User: A binder for this putative quinol monooxygenase from Actinomycetes faces a mixed surface of helices and loops, where hydrophobic side chains lie beside arginines and exposed backbone. How can it cover the greasy parts while satisfying the polar ones?

Target: MSLLQCRSVVAVKAGQWEAAKEVASEQVRDANQRPGTLVYEIYVDEPAHRLVQMAVYRDAEGWLSHSRSNPHAARYMTMVDLVSLEVHGDATPELKEILAGFGAAVILPSVSVTD

Starting binder: LEKARRILRRLRRVAARADTEEDFEELNALIMDLFFAMIPRAPDELVLLVDAFEAFRDAPPGERGRARRRFLDALDIYEEALDRIQEEEDRARH

Co-folded model of the target and the binder:
């Protein structure tokens, strides 16, 4: 079972920059308490008003559990527009369906390791 | 759009009786499911739904009844947005 790595870039909507950074900080704080979320960091591109998320989850189920239980996620999604999303690792059919909806997503599987 | 309407029906059922932290965690998860089902077509009414959800979740016990009603109203407004999106898609095919 391989780790799931995610990188997203979002553009913050006009008038929301400071509030979005505050929500992003809350998301980072919350994520550090979740066992299926191994790395969760958000980087600030101040001139561009963009936020870059870098995350590593134990597996696809870790991504889904994080997304569904994060109490700040819905608010965050109202403040931003997705610019790009890259997901690397072995996605489940459910995760693939969700990612297909994002349109800009790139999904690259792990290299195969056979016995 | 069918998946989003199923999620809205579930949201209404849970919201009608939501009382515990676990109920609000379920509402949060369903709102995220709704968002994922609607990407990239998520209507602006999502903002109103999230506002109403947070107010409902955070309402003191004496205000919870009103906050519940406002959240249920926000769900109706969101469904009206789905109806508009469906009509636009139907016209584009004709």

Advisor: Each candidate can be compared with the reference, the best design so far, beginning with that binder. All structures and binding outcomes here are computed by prediction, not measured. Substitutions are always in the binder, and the residues they touch belong to the target.

User: D33, in the binder's second helix, forms a salt bridge with the target's R68. What does D33Q do?

Advisor: It is expected to reduce affinity. Glutamine still rests against R68 but cannot form the salt bridge, so the negative charge probably matters.

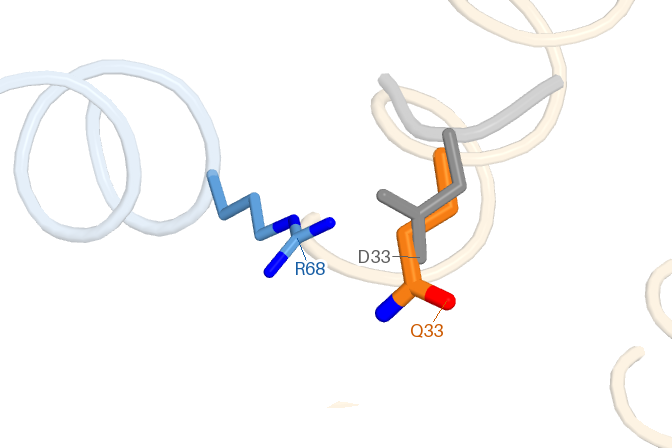
D33Q is shown beside R68, with the old side chain gray, the new one orange and the target blue. In every panel, a dashed line is a polar contact in that particular model; the text counts only contacts that most of the models share.

User: In the same helix, M32 touches A73 and A74, while F35 touches M77 and F102. What about M32S/F35Y?

Advisor: Expect a large reduction in affinity. S32 trades both alanines for a hydrogen bond to the S67 backbone, and Y35 keeps only M77. Lost hydrophobic contact is a likely cause, though either substitution could be responsible.

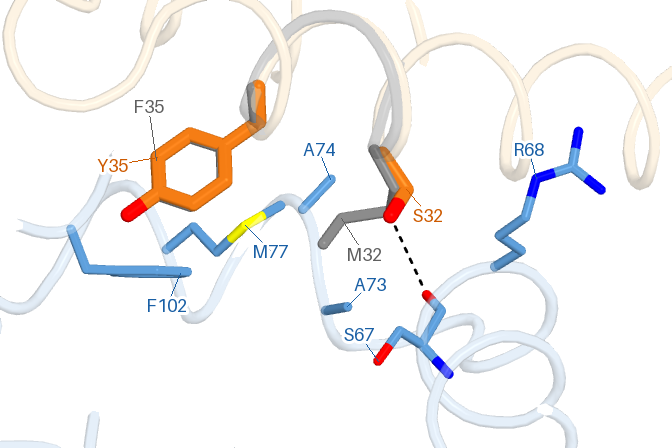
M32S/F35Y is shown with target residues S67, R68, A73, A74, M77 and F102.

User: A29 lies against R68, and F36 against W63, S67, I98 and F102. How does A29F/F36V fare?

Advisor: Predicted affinity falls sharply. F29 still meets R68, but V36 reaches only G101 and F102. Valine may be too small to replace the ring, although added bulk at 29 could also hurt.

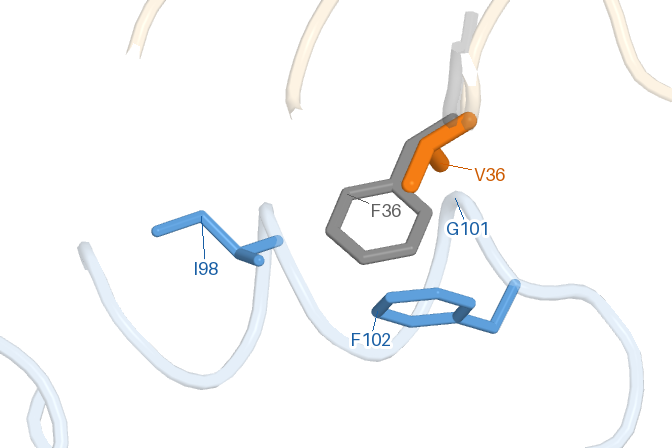
F36V is shown near I98, G101 and F102, with the old binder overlaid on the new pose.

User: N28, also in the second helix, hydrogen-bonds to the backbone of R68 and N70. And N28F?

Advisor: This is expected to reduce affinity greatly. The ring spreads across R68, S69, N70, P71 and A74 but makes neither hydrogen bond. Broader contact apparently cannot repay leaving that backbone without its partner.

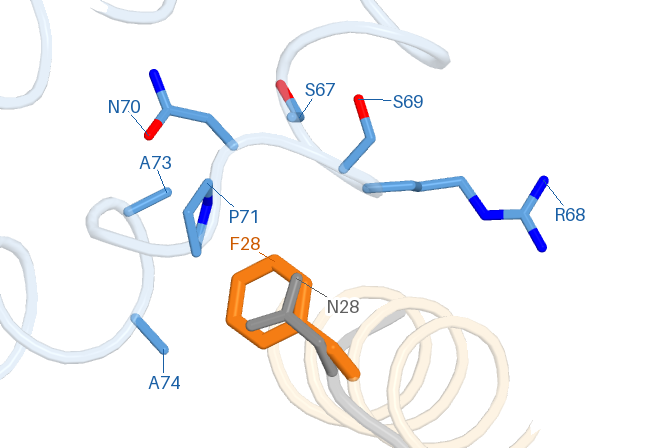
N28F is shown against the target stretch from S67 to A74.

User: The binder's loop residue I39 touches G101 and F102, while L72, in its fourth helix, has no lasting contact. What about I39G/L72E?

Advisor: Affinity is expected to stay about the same, so the reference stands. G39 only grazes those residues, and E72 stays off the target. The binder's P40 now meets F102, which may compensate.

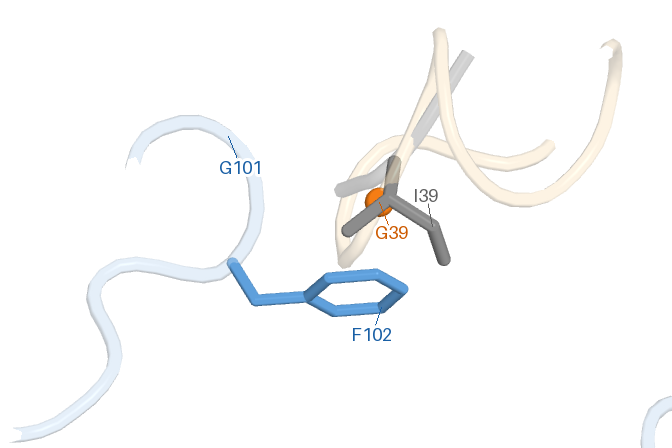
I39G is shown beside target residues G101 and F102.

User: L1, at the binder's amino terminus, makes no consistent contact with the target. What does L1S do?

Advisor: It is expected to enhance affinity, and this candidate becomes the reference. Serine makes no lasting contact either, so the interface does not explain the gain.

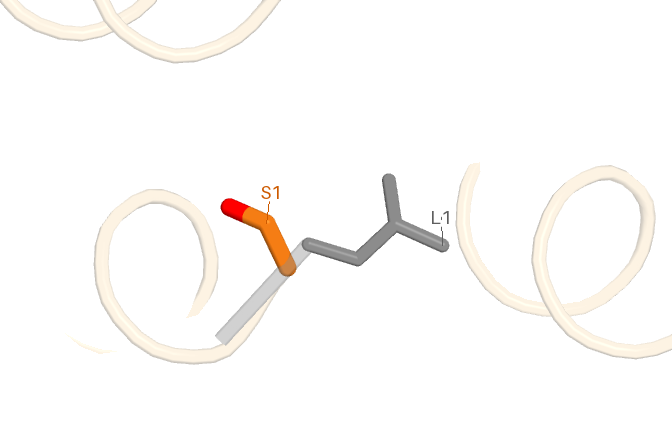
L1S is shown with no target residue near enough to draw.

User: N28 has its two backbone bonds, and P40, in the loop, just brushes G101. How about N28Q/P40L?

Advisor: The prediction is a steep drop in affinity. Q28 bonds to the S69 backbone instead and touches P71, while L40 finds no stable partner. The longer amide may be misplaced, though removing proline could also disturb the loop.

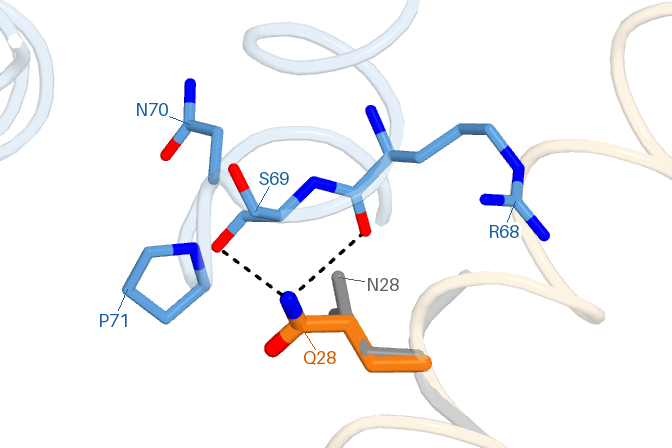
N28Q is shown with target residues R68, S69, N70 and P71.

User: In the binder's third helix, L46 and V47 both rest on T78. What follows from L46Y/V47A?

Advisor: The pair is expected to enhance affinity and joins L1S in the new reference. Both positions still touch T78, and the binder's E54 now packs against R75 as well as pairing with its charge. A larger residue beside a smaller one may seat the helix better, but neither can be credited alone.

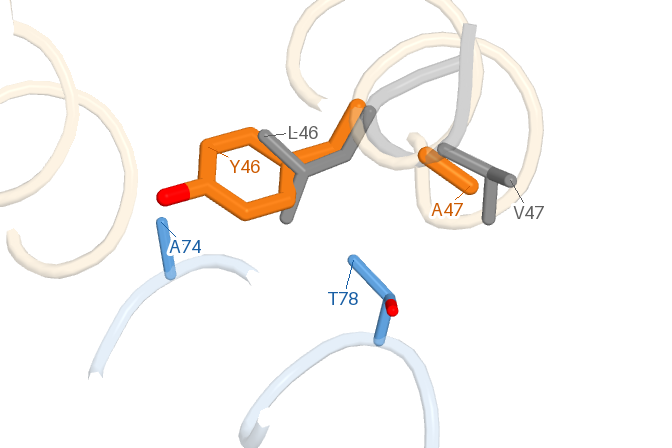
L46Y/V47A is shown with target residues A74 and T78.

User: What about N28D, where the amide bonded to R68 and N70 becomes an acid?

Advisor: Expected affinity goes down. D28 only skims N70, P71 and A74, and the binder's E54 loses its packing against R75. Aspartate has nearly the same shape but cannot donate hydrogen bonds, which suggests that the site needs a donor.

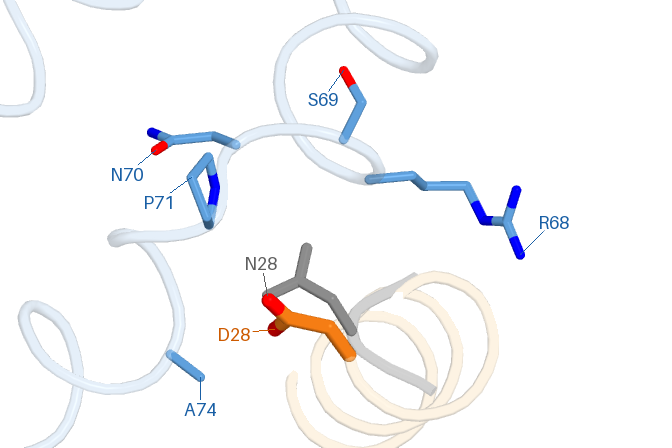
N28D is shown with target residues R68 to P71 and A74.

User: With A29 on R68 and F36 among W63, S67, I98 and F102, what does A29Y/F36Y do?

Advisor: It is expected to reduce affinity. Y29 keeps R68, while Y36 gains a hydrogen bond to S67 and retains I98 and F102 but loses W63. Valine lost W63 too, so that contact may matter, although both candidates also enlarge position 29.

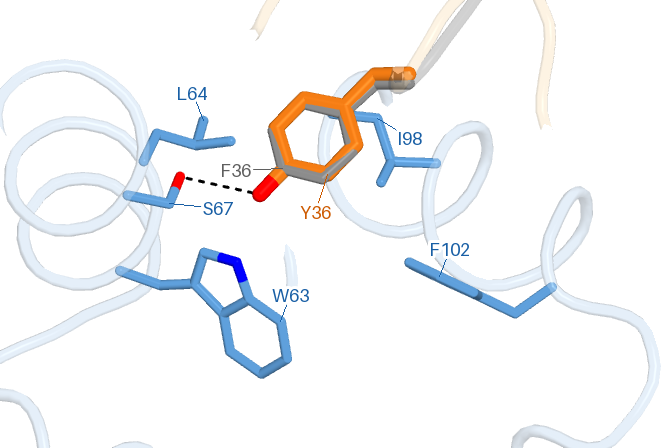
F36Y is shown with target residues W63, L64, S67, I98 and F102.

User: F35 touches M77 and F102, and D51, in the third helix, forms a salt bridge with R75. And F35W/D51S?

Advisor: Weaker binding is predicted. W35 keeps both partners, while S51 replaces the salt bridge with a hydrogen bond to R75. The missing charge is a plausible cause, but the bulkier ring cannot be excluded.

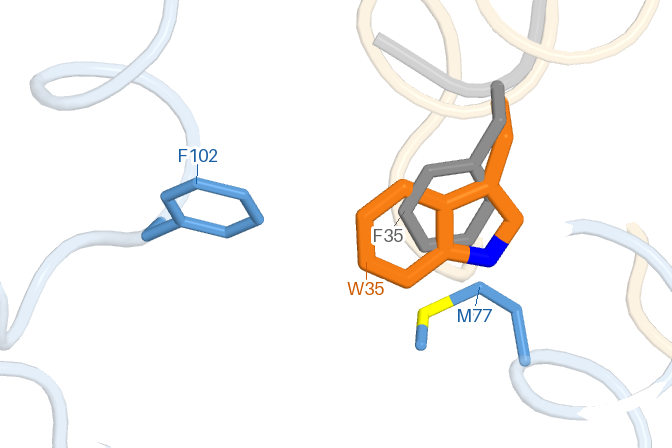
F35W is shown with target residues M77 and F102.

User: E54, further along that helix, packs and pairs with R75, while F35 spans M77 and F102. How does F35M/E54Q compare?

Advisor: A reduction in affinity is expected. M35 loses F102, and Q54 touches R75 without a salt bridge. Either loss could outweigh the new contact between the binder's M32 and R68.

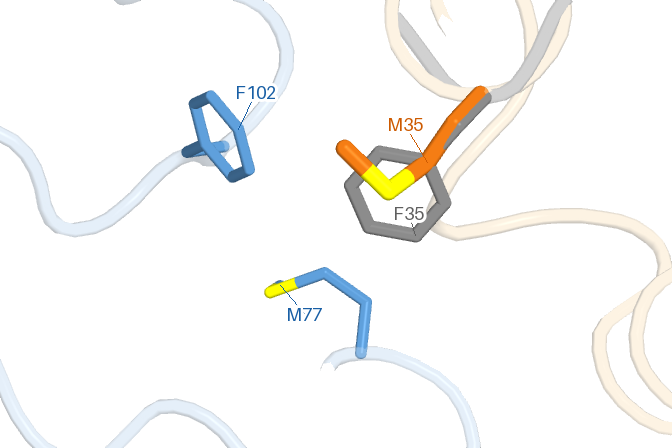
F35M is shown with target residues M77 and F102.

User: In the current reference, I39 touches just F102. What about I39M?

Advisor: It is expected to leave affinity essentially unchanged and is not kept. Methionine reaches I98, G101 and F102. Since glycine was also tolerated, this loop side chain seems to contribute little.

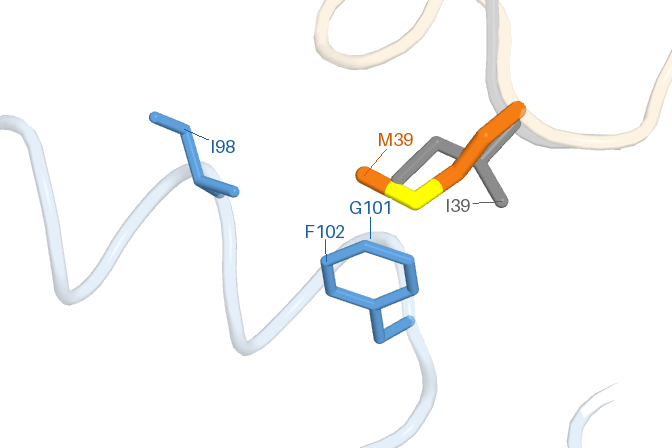
I39M is shown with target residues I98, G101 and F102.

User: What does N28W do in place of the asparagine bonded to R68 and N70?

Advisor: Modelled affinity drops substantially. Tryptophan keeps a bond to the N70 backbone and touches N70, P71, H72 and A74, but loses the R68 bond. Elsewhere in the binder, Y46 gains A74 and E54 stops packing on R75. One bond from a bulky ring seems a poor replacement for two from a compact amide.

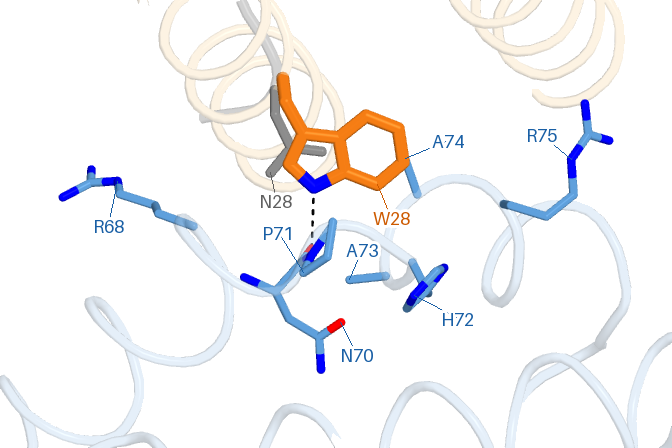
N28W is shown with target residues R68 and N70 to R75.

User: R93, in the binder's fourth helix, has no persistent target contact. And R93N?

Advisor: No real change in affinity is expected, and the reference stays. Asparagine also remains off the target. The binder's E54 loses its packing on R75, which suggests that this extra contact is not decisive by itself.

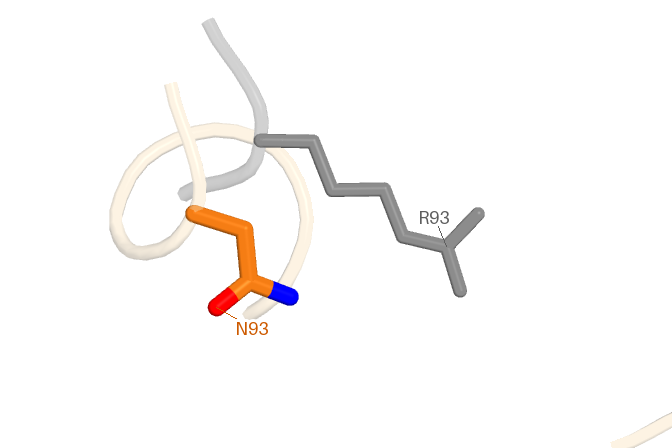
R93N is shown with no target residue near enough to draw.

User: M32 covers A73 and A74. What happens with M32I?

Advisor: Predicted affinity holds about level, so methionine stays. Isoleucine keeps both alanines and adds S67 and R68. Another hydrophobic side chain can apparently do the same job, with no clear benefit from the added contacts.

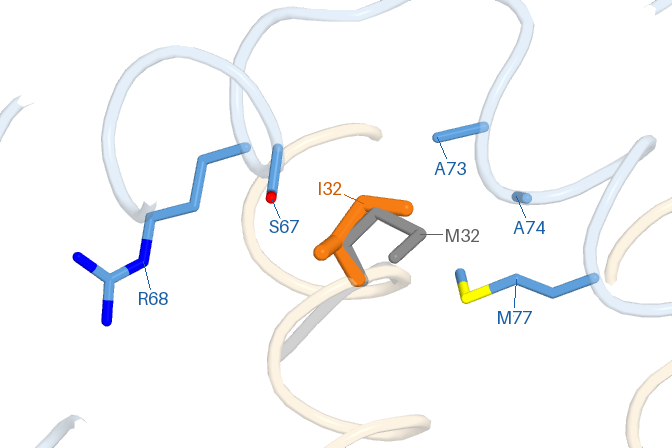
M32I is shown with target residues S67, R68, A73, A74 and M77.

User: With A29 against R68 and M32 on those alanines, what about A29V/M32Q?

Advisor: The pair is expected to reduce affinity severely. Both new residues touch R68, but Q32 leaves the alanines. The binder's N28 also loses its R68 backbone bond, and D33 its packing on R68. A polar residue at 32 may fit poorly, as with serine, or valine may crowd its neighbours.

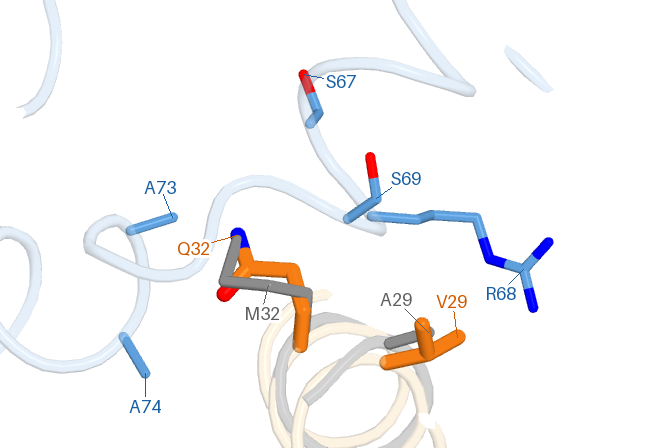
A29V/M32Q is shown with target residues S67, R68, S69, A73 and A74.

User: A47 touches T78, and E54 has its salt bridge to R75. How does A47V/E54Y fare?

Advisor: Affinity is expected to decline. V47 keeps T78, while Y54 bonds to the backbone of P71 and R75 and packs on A74 and R75. The binder's M32 gains R68, but its V50 loses R75, and its R57 now lies close to that positive charge. A lost salt bridge and added repulsion could explain the result, though restoring valine may contribute.

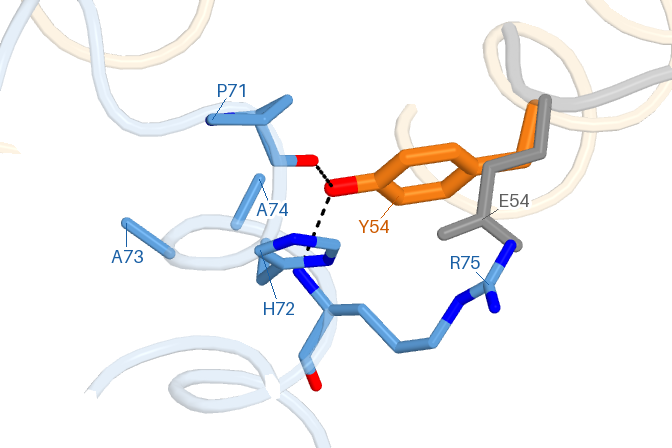
E54Y is shown with target residues P71 to R75.

User: V50, in the third helix, touches A74, R75 and T78, and N28 holds the R68 and N70 backbone. What about N28Q/V50L?

Advisor: A large loss of affinity is predicted. Q28 again shifts to the S69 backbone and P71, and L50 loses T78. Within the binder, A47 also leaves T78 and E54 stops packing on R75, while Y46 gains A74. Both N28Q candidates fare much worse, which points toward glutamine without isolating it.

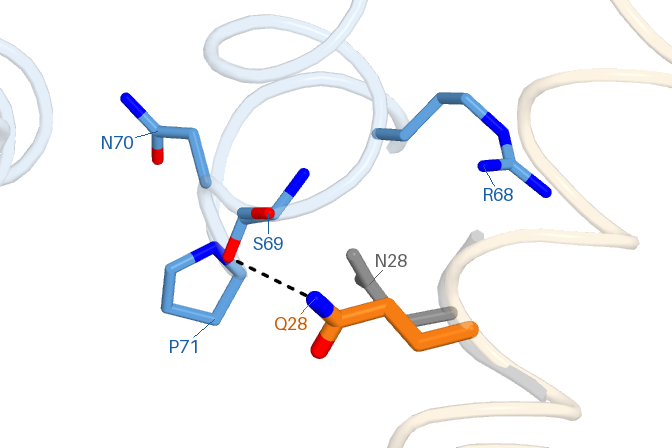
N28Q is shown with target residues R68, S69, N70 and P71.

User: Which design is best overall, and what does this target want?

Advisor: The best carries L1S/L46Y/V47A. It is expected to enhance affinity greatly over the start, and its interface is predicted with confidence.

Final binder: SEKARRILRRLRRVAARADTEEDFEELNALIMDLFFAMIPRAPDEYALLVDAFEAFRDAPPGERGRARRRFLDALDIYEEALDRIQEEEDRARH

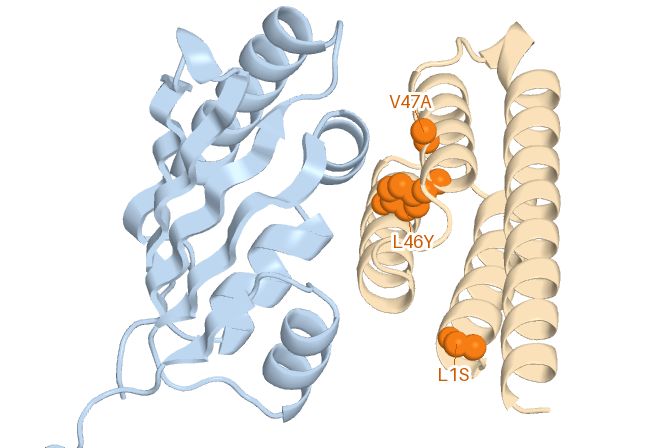
The final complex is shown with the target pale blue, the binder pale orange and the changed side chains as orange spheres.

The predictions most clearly favor asparagine at binder position 28, bonded to the backbone of the target's R68 and N70. They also favor acids facing the target's arginines: D33 for R68 and, less certainly, D51 and E54 for R75.

The preferred hydrophobic face has methionine or isoleucine at 32 over the target's A73 and A74, phenylalanine at 35 against M77 and F102, and phenylalanine at 36 reaching W63, S67, I98 and F102. The binder's Y46 and A47 are favored together beside the target's T78, with V50 retained next to them. Positions 39 and 93 appear tolerant, and the predicted benefit of S1 remains unexplained.

The predictions argue against replacing N28 or neutralizing the interface acids. On the evidence of paired substitutions only, they also disfavor enlarging A29, making position 32 polar or exchanging either phenylalanine. Touching more of the target does not by itself improve predicted affinity.